Mutating a minibinder against a DUF4258 domain-containing protein

The target is a DUF4258 domain-containing protein from Pseudomonadota.

Target sequence: MKPSATYTMHATQRMHERGITQAHTQIVLKYGEINCDSYVLNQKNTQKTIHDLQKNCRKATPSQQASLQHDLKILKQILDKGGVVVVEYNNAVLTCYNFNSHKRRKNYHR

Starting binder sequence: SEEEEEASEEEAERMMEFFKLVSRILRSKDGPAEKFRALAAKVTSPKFKRMLLEFAEDVEYLEAEQAASQ

Structure prediction before any mutation:
């Protein structure tokens, strides 16, 4: 856990209200696309990251596989949420946000 | 459909541009909460207006919490 994961009481309350855990934010900080002071896992790059990690998991030692399986579990949760954004300010998590509130792809049945 | 996929990609691009603007305000370091509120008054999207007002609150609470630990 590198120091970018400092959380204030207020940020923690925002996370609780939005259904975002520290595990989600840590995975976004680890794998997210950097957009200035934001780290972003949207639907597209989360799917790509899952695919890449599944490929890497096939080549990994048993110890590395356990770590990758944990990350994959959290990434799949982020995908189900439609993506997560983490914003940093003054060396702390300022807030977290669900990237896409529209889940139209879940409702593509006719 | 390709049209639905293109619309989704456009919305994602708008969100990325929005967070670039947020970062610009945060990096200015001169009254970012006030700047978020000023920008919120100019935007017409209810979604982005609400997000900007929430960012203003978030900055104020974070700065207050950090100052209290000094």
């Amino acid at each position: 856990m590198k120091p970018s994961a400092t959380y204030t009481m207020h940020a923690t309350q925002r996370m609780h209200e939005r259904g975002i855990t520290q595990a989600h934010t840590q995975i976004v900080l680890k794998y997210g696309e950097i957009n200035c002071d934001s780290y972003v896992l949207n639907q597209k790059n989360t799917q790509k990251t899952i695919h890449d990690l599944q490929k890497n998991c096939r080549k990994a030692t048993p110890s590395q596989q356990a770590s990758l399986q944990h990350d994959l579990k959290i990434l799949k949760q982020i995908l189900d949420k439609g993506g997560v954004v983490v914003v940093e300010y003054n060396n702390a998590v300022l807030t977290c946000y669900n990237f896409n509130s529209h889940k139209r792809r879940k409702n593509y049945h006719r | 459909s390709e049209e639905e996929e293109e619309a989704s990609e456009e919305e994602a691009e708008r969100m990325m541009e929005f967070f670039k603007l947020v970062s610009r305000i945060l990096r200015s370091k001169d009254g970012p909460a006030e700047k978020f509120r000023a920008l919120a008054a100019k935007v017409t999207s209810p979604k982005f207006k609400r997000m900007l007002l929430e960012f203003a609150e978030d900055v104020e609470y974070l700065e207050a919490e950090q100052a209290a630990s000094q």

All structures here are computed models, and all binding outcomes are predictions drawn from them rather than measurements.

What happens when the binder takes F55->P and E63->D, both in its third helix?

Result: Predicted binding is greatly reduced. F55 lies against the target's V87, L94 and T95, whereas proline only grazes L94. D63 keeps the hydrogen bond that E63 makes to target Y89. Suspicion therefore falls on proline, which removes a broad nonpolar surface and tends to disrupt helices, though the pairing prevents a firm attribution.

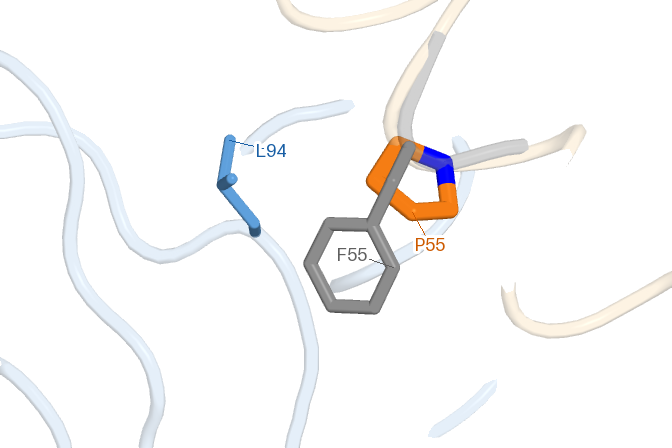
F55->P near target L94, with the old binder laid onto the new pose, the old side chain gray, the new one orange and target residues blue. Only one of the repeated predictions is pictured each time, with dashes for its possible hydrogen bonds; a bond that most other predictions lack is treated as absent in the text.

How does the binder fare with S8->T in its first helix and E65->Q in its third?

Result: The predicted effect is strongly negative. E65 hydrogen-bonds to the backbone of target M9 and H10, while glutamine retains only the contact with target T8. The new threonine just brushes target N100. A carboxylate may suit those backbone groups better than an amide does, but neither mutation is tested alone.

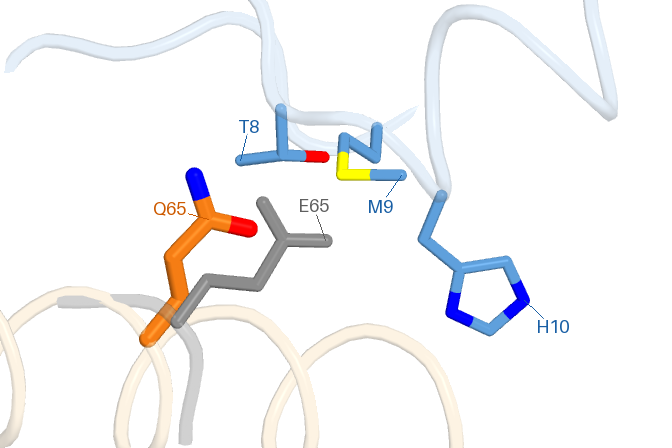
E65->Q beside target T8, M9 and H10.

What does D58->A, in the third helix, do by itself?

Result: Predicted binding is sharply reduced. D58 forms hydrogen bonds with target H10 and T95 and a salt bridge with R14. Alanine can do none of this and only touches L94. The aspartate appears to be a polar anchor, tying together parts of the target that are distant in sequence.

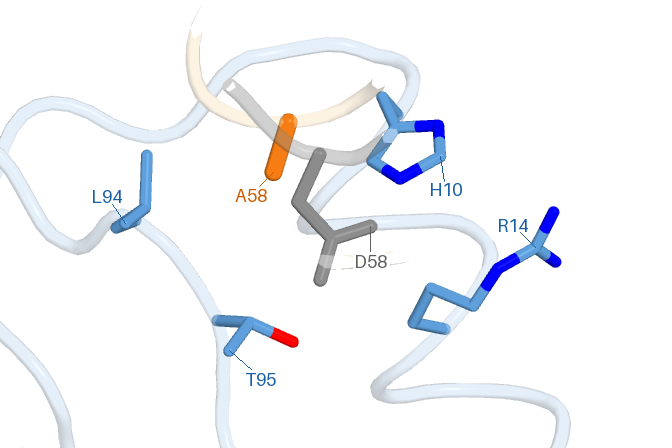
D58->A among target H10, R14, L94 and T95.

And what about R50->A with F55->Y, in the same helix?

Result: The predicted effect is negative. Position 50 has no steady target contact before or after. Tyrosine keeps phenylalanine's neighbors and adds target Y97, but binder F19 loses its contact with target V87. The added hydroxyl may unsettle this largely nonpolar patch, or the missing arginine may matter within the binder.

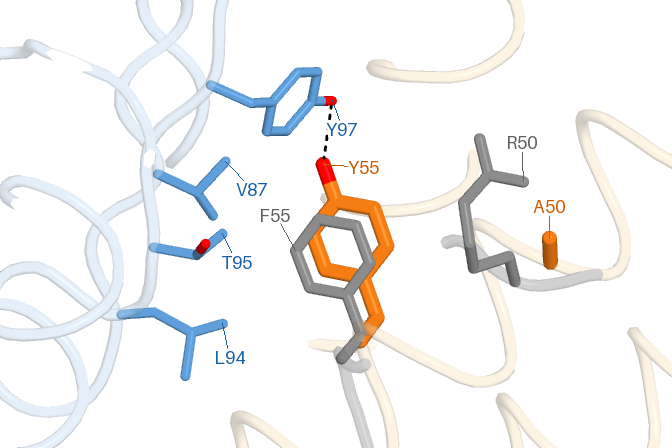
F55->Y and R50->A, shown with target V87, L94, T95 and Y97.

What follows from L26->V, a swap of nonpolar side chains in the first helix?

Result: There is a large reduction in predicted binding. Leucine reaches target Y89 and L94, but the shorter valine reaches only Y89. Binder M16 also loses its hold on target N35. Leucine's length probably helps seat this helix against the target.

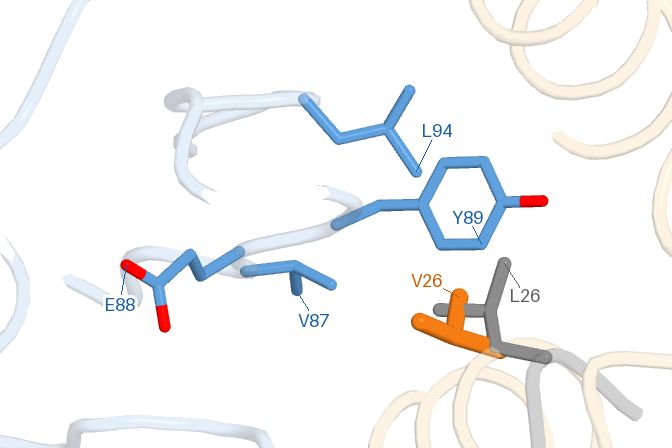
L26->V near target V87, Y89 and L94.

Suppose L26->V comes with M16->N, earlier in that helix: how does this compare with the baseline, still the starting design?

Result: Predicted binding is greatly reduced. M16 rests against target N35, V40 and F99, whereas the smaller, polar asparagine scarcely meets F99. Valine now touches target D37 and V87 as well as Y89, but still misses L94. Lost nonpolar contact at both positions is a plausible cause.

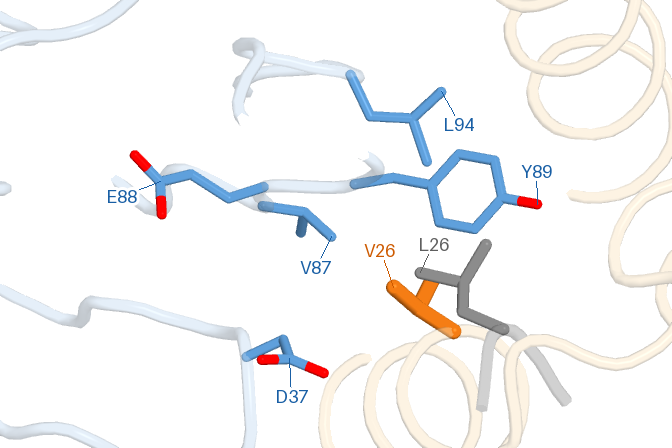
L26->V with target D37, V87, Y89 and L94.

What should we expect from E9->A in the first helix and V59->K in the third?

Result: This variant has a strongly negative predicted effect. E9 gives up only a faint contact with target K44. V59 sits against target L94, and lysine abandons that contact for a glancing one with Y89. A charge beside this hydrophobic surface seems the likelier source of the loss.

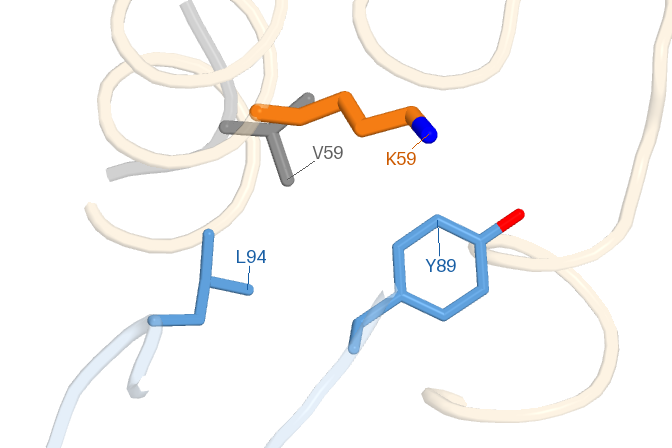
V59->K near target Y89 and L94.

Does E54->D, which shortens an acidic side chain in the third helix, make a difference?

Result: Predicted binding is essentially unchanged. Glutamate touches target R14 and forms a salt bridge with R18, while aspartate forms salt bridges with both. Negative charge seems to matter more here than exact reach. The baseline keeps E54.

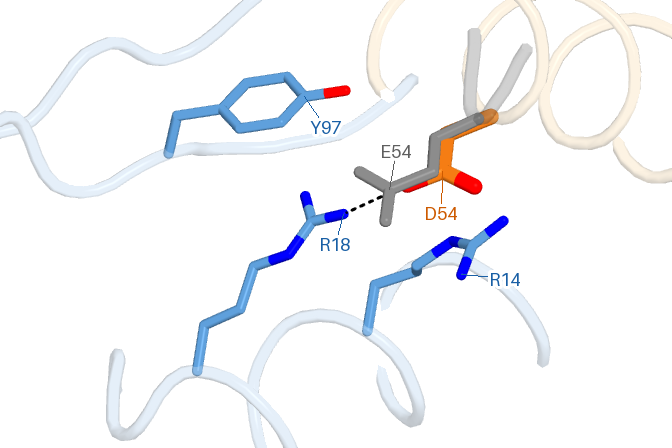
E54->D beside target R14, R18 and Y97.

What comes of S8->G in the first helix together with L62->V in the third?

Result: Predicted binding is reduced. Neither serine nor glycine steadily engages the target. L62 spans target T8, Y89 and L94, but valine keeps only L94, and binder D58 loses its hydrogen bond to target T95. Shorter reach could explain this, although glycine may also loosen the first helix.

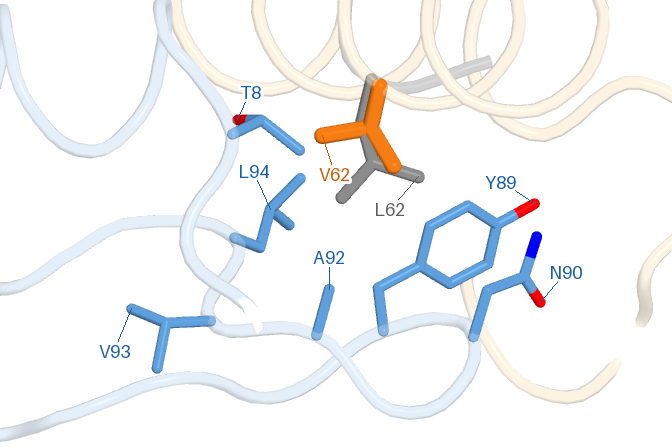
L62->V among target residues including T8, Y89 and L94.

How does the third helix respond to Y61->V?

Result: The predicted effect is negative. Both side chains touch target H10, so that contact alone does not explain the difference. Nearby, binder E65 loses its grip on target M9. The broad aromatic ring may support this end of the interface better than valine can.

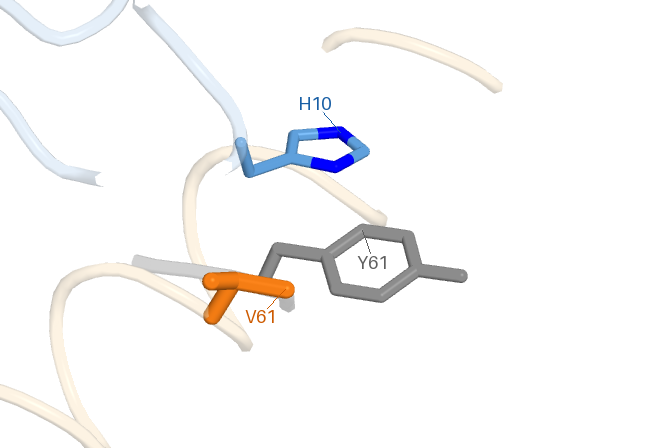
Y61->V next to target H10.

What if the binder carries A12->D in its first helix and K47->R in its third?

Result: Predicted binding is improved, and this variant becomes the baseline. Aspartate keeps alanine's contact with target F99. K47 has no steady partner, whereas arginine hydrogen-bonds to target S101, and binder E54 gains a hydrogen bond to target Y97. These polar links may account for the gain, but neither mutation can be credited alone.

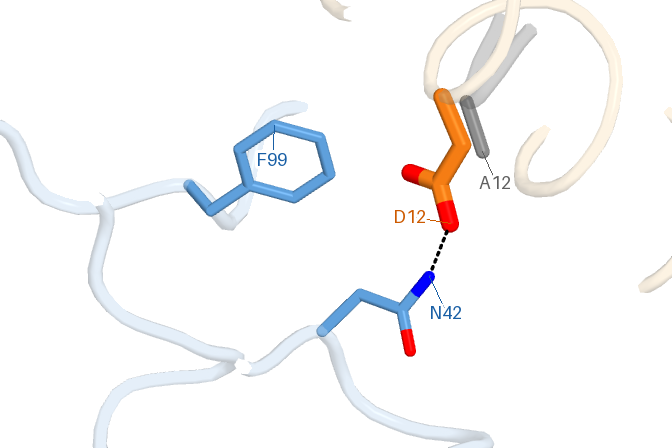
A12->D near target N42 and F99.

From this baseline, what does K20->R in the first helix do?

Result: The predicted effect is positive, and R20 is carried forward. Lysine simply leans on target N35, while arginine also hydrogen-bonds to it and reaches C36. Since the charge is the same, the benefit probably comes from arginine's flat guanidinium group and its hydrogen-bond donors. The gain comes despite binder R47 losing its bond to target S101.

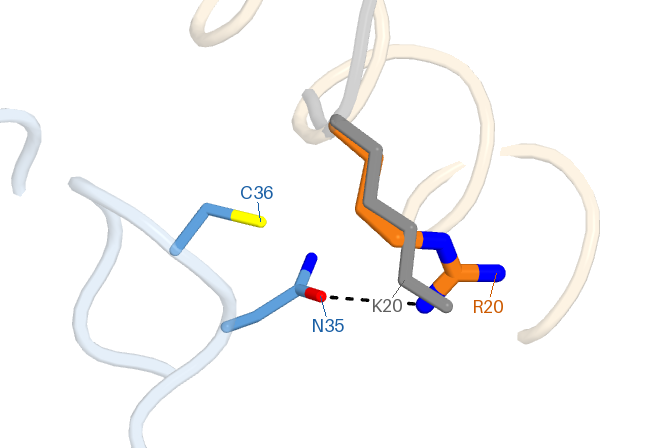
K20->R beside target N35 and C36.

How about R20->E and S23->E, on neighboring turns of the first helix?

Result: Predicted binding is sharply reduced. E20 loses all of arginine's steady contacts. S23 fits against target C36 and D37 and hydrogen-bonds to D37, whereas E23 shifts to N35 and S38. Added negative charge near the acidic D37 is plausibly unfavorable, and glutamate may also be too large for serine's place.

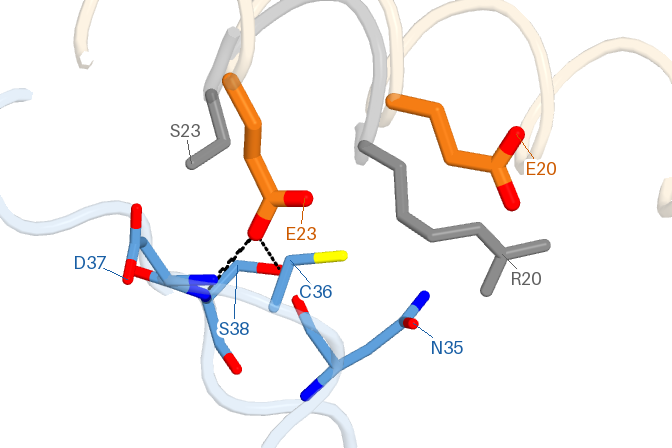
R20->E and S23->E along target N35, C36, D37 and S38.

What do S8->M in the first helix and V59->L in the third do together?

Result: Predicted binding is improved, and both mutations join the baseline. Serine by now brushes target Q43, and methionine makes fuller contact with it. Leucine trades valine's contact with target L94 for one with Y89, which binder E63 releases. Binder E11 and R47 gain hydrogen bonds to target S101 and the N98 backbone, respectively. The larger nonpolar side chains may fill space better, though their separate contributions are unknown.

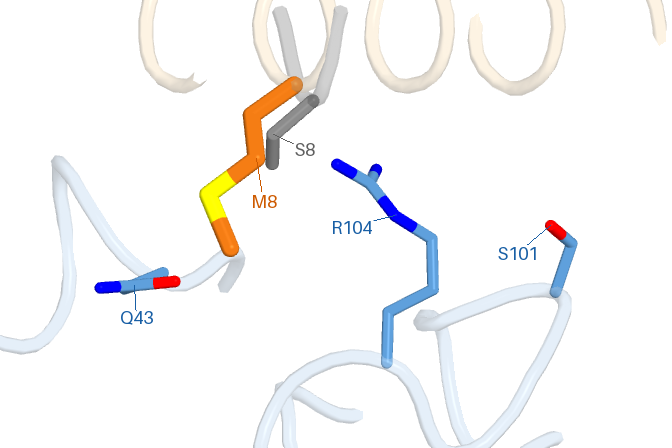
S8->M with target Q43, S101 and R104.

What is the effect of Q66->H, near the end of the third helix?

Result: The predicted effect is negative. Glutamine hydrogen-bonds to both the backbone and side chain of target N90, while histidine finds no lasting partner. A flexible amide apparently meets a geometry that the rigid ring cannot.

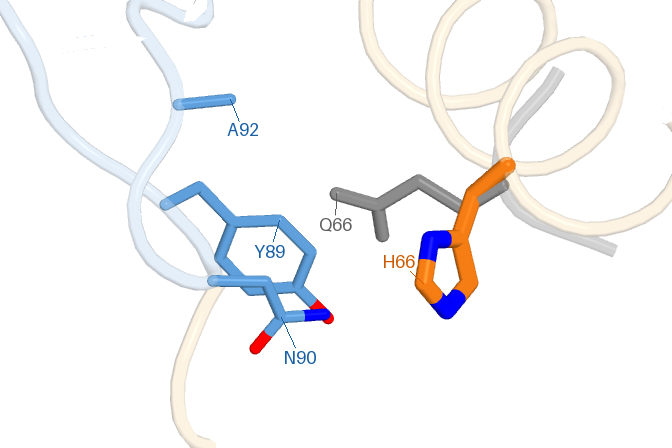
Q66->H near target Y89, N90 and A92.

What happens when L26->Y puts an aromatic ring into the first helix?

Result: Predicted binding is reduced. Tyrosine retains target Y89 and L94, adds V87 and hydrogen-bonds to D37, so the contacts do not explain the loss. Taken with the valine variant, this suggests that the site favors leucine's particular size and shape.

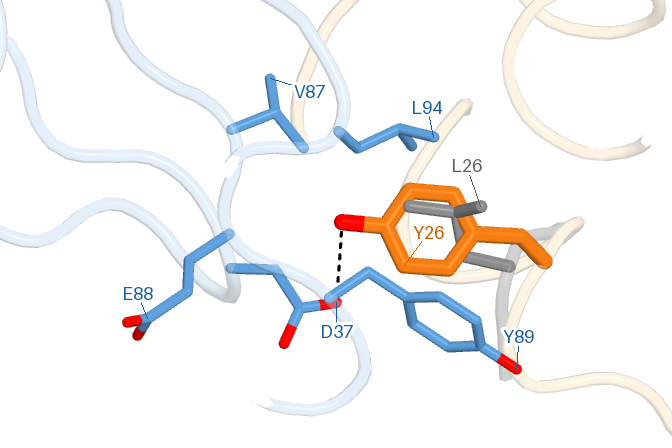
L26->Y among target D37, V87, Y89 and L94.

How do E54->K and F55->M, side by side in the third helix, fare?

Result: The predicted effect is strongly negative. Lysine loses glutamate's salt bridge to target R18 and hydrogen bond to Y97, and brings positive charge close to R14. Methionine keeps target Y97 but gives up V87, L94 and T95. Charge repulsion and lost hydrophobic contact probably both contribute.

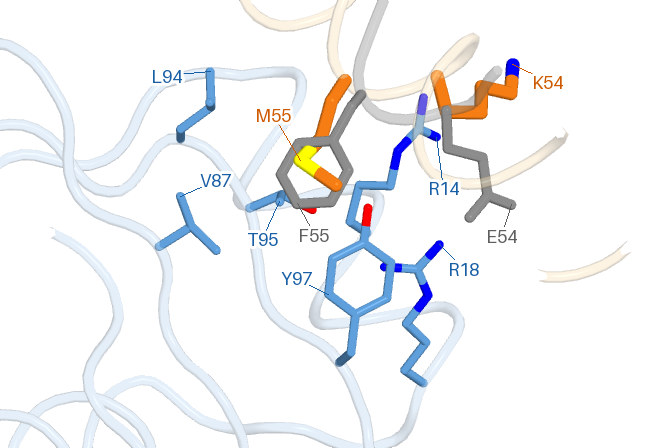
E54->K and F55->M with target R14, R18, V87, L94, T95 and Y97.

The best design overall carries S8->M, A12->D, K20->R, K47->R and V59->L. Its predicted binding is greatly improved over the start, and its interface is modeled with confidence.

Final binder sequence: SEEEEEAMEEEDERMMEFFRLVSRILRSKDGPAEKFRALAAKVTSPRFKRMLLEFAEDLEYLEAEQAASQ

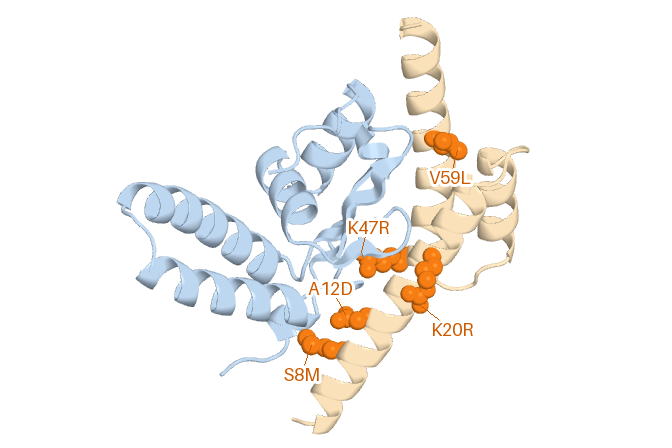
The whole final complex, with the target pale blue, the binder pale orange and side chains that differ from the start as orange spheres.

So what does this target want from a binder? The predictions favor a nonpolar center over target V87, Y89, L94 and Y97, supplied by binder F19, F55 and leucines at 26, 59 and 62. Binder M16 extends that surface to target V40 and F99, and the ring of binder Y61 covers target H10. Facing target R14 and R18, they favor acids: aspartate at binder position 58 and either glutamate or aspartate at 54.

Around the edges, they favor hydrogen bonds from binder R20 to target N35, from the small S23 to target D37, and from Q66 to target N90. Binder M8, D12, R47 and L59 are supported only as members of pairs. E65 is a tentative preference, since its backbone hydrogen bonds are absent from the final model.

The predictions argue against shortening the binder's leucines at 26 and 62, replacing F55, placing lysine at 54 or 59, or putting acids at 20 and 23, although much of that evidence comes from paired mutations. As tyrosine at 26 shows, touching more of the target need not improve predicted binding.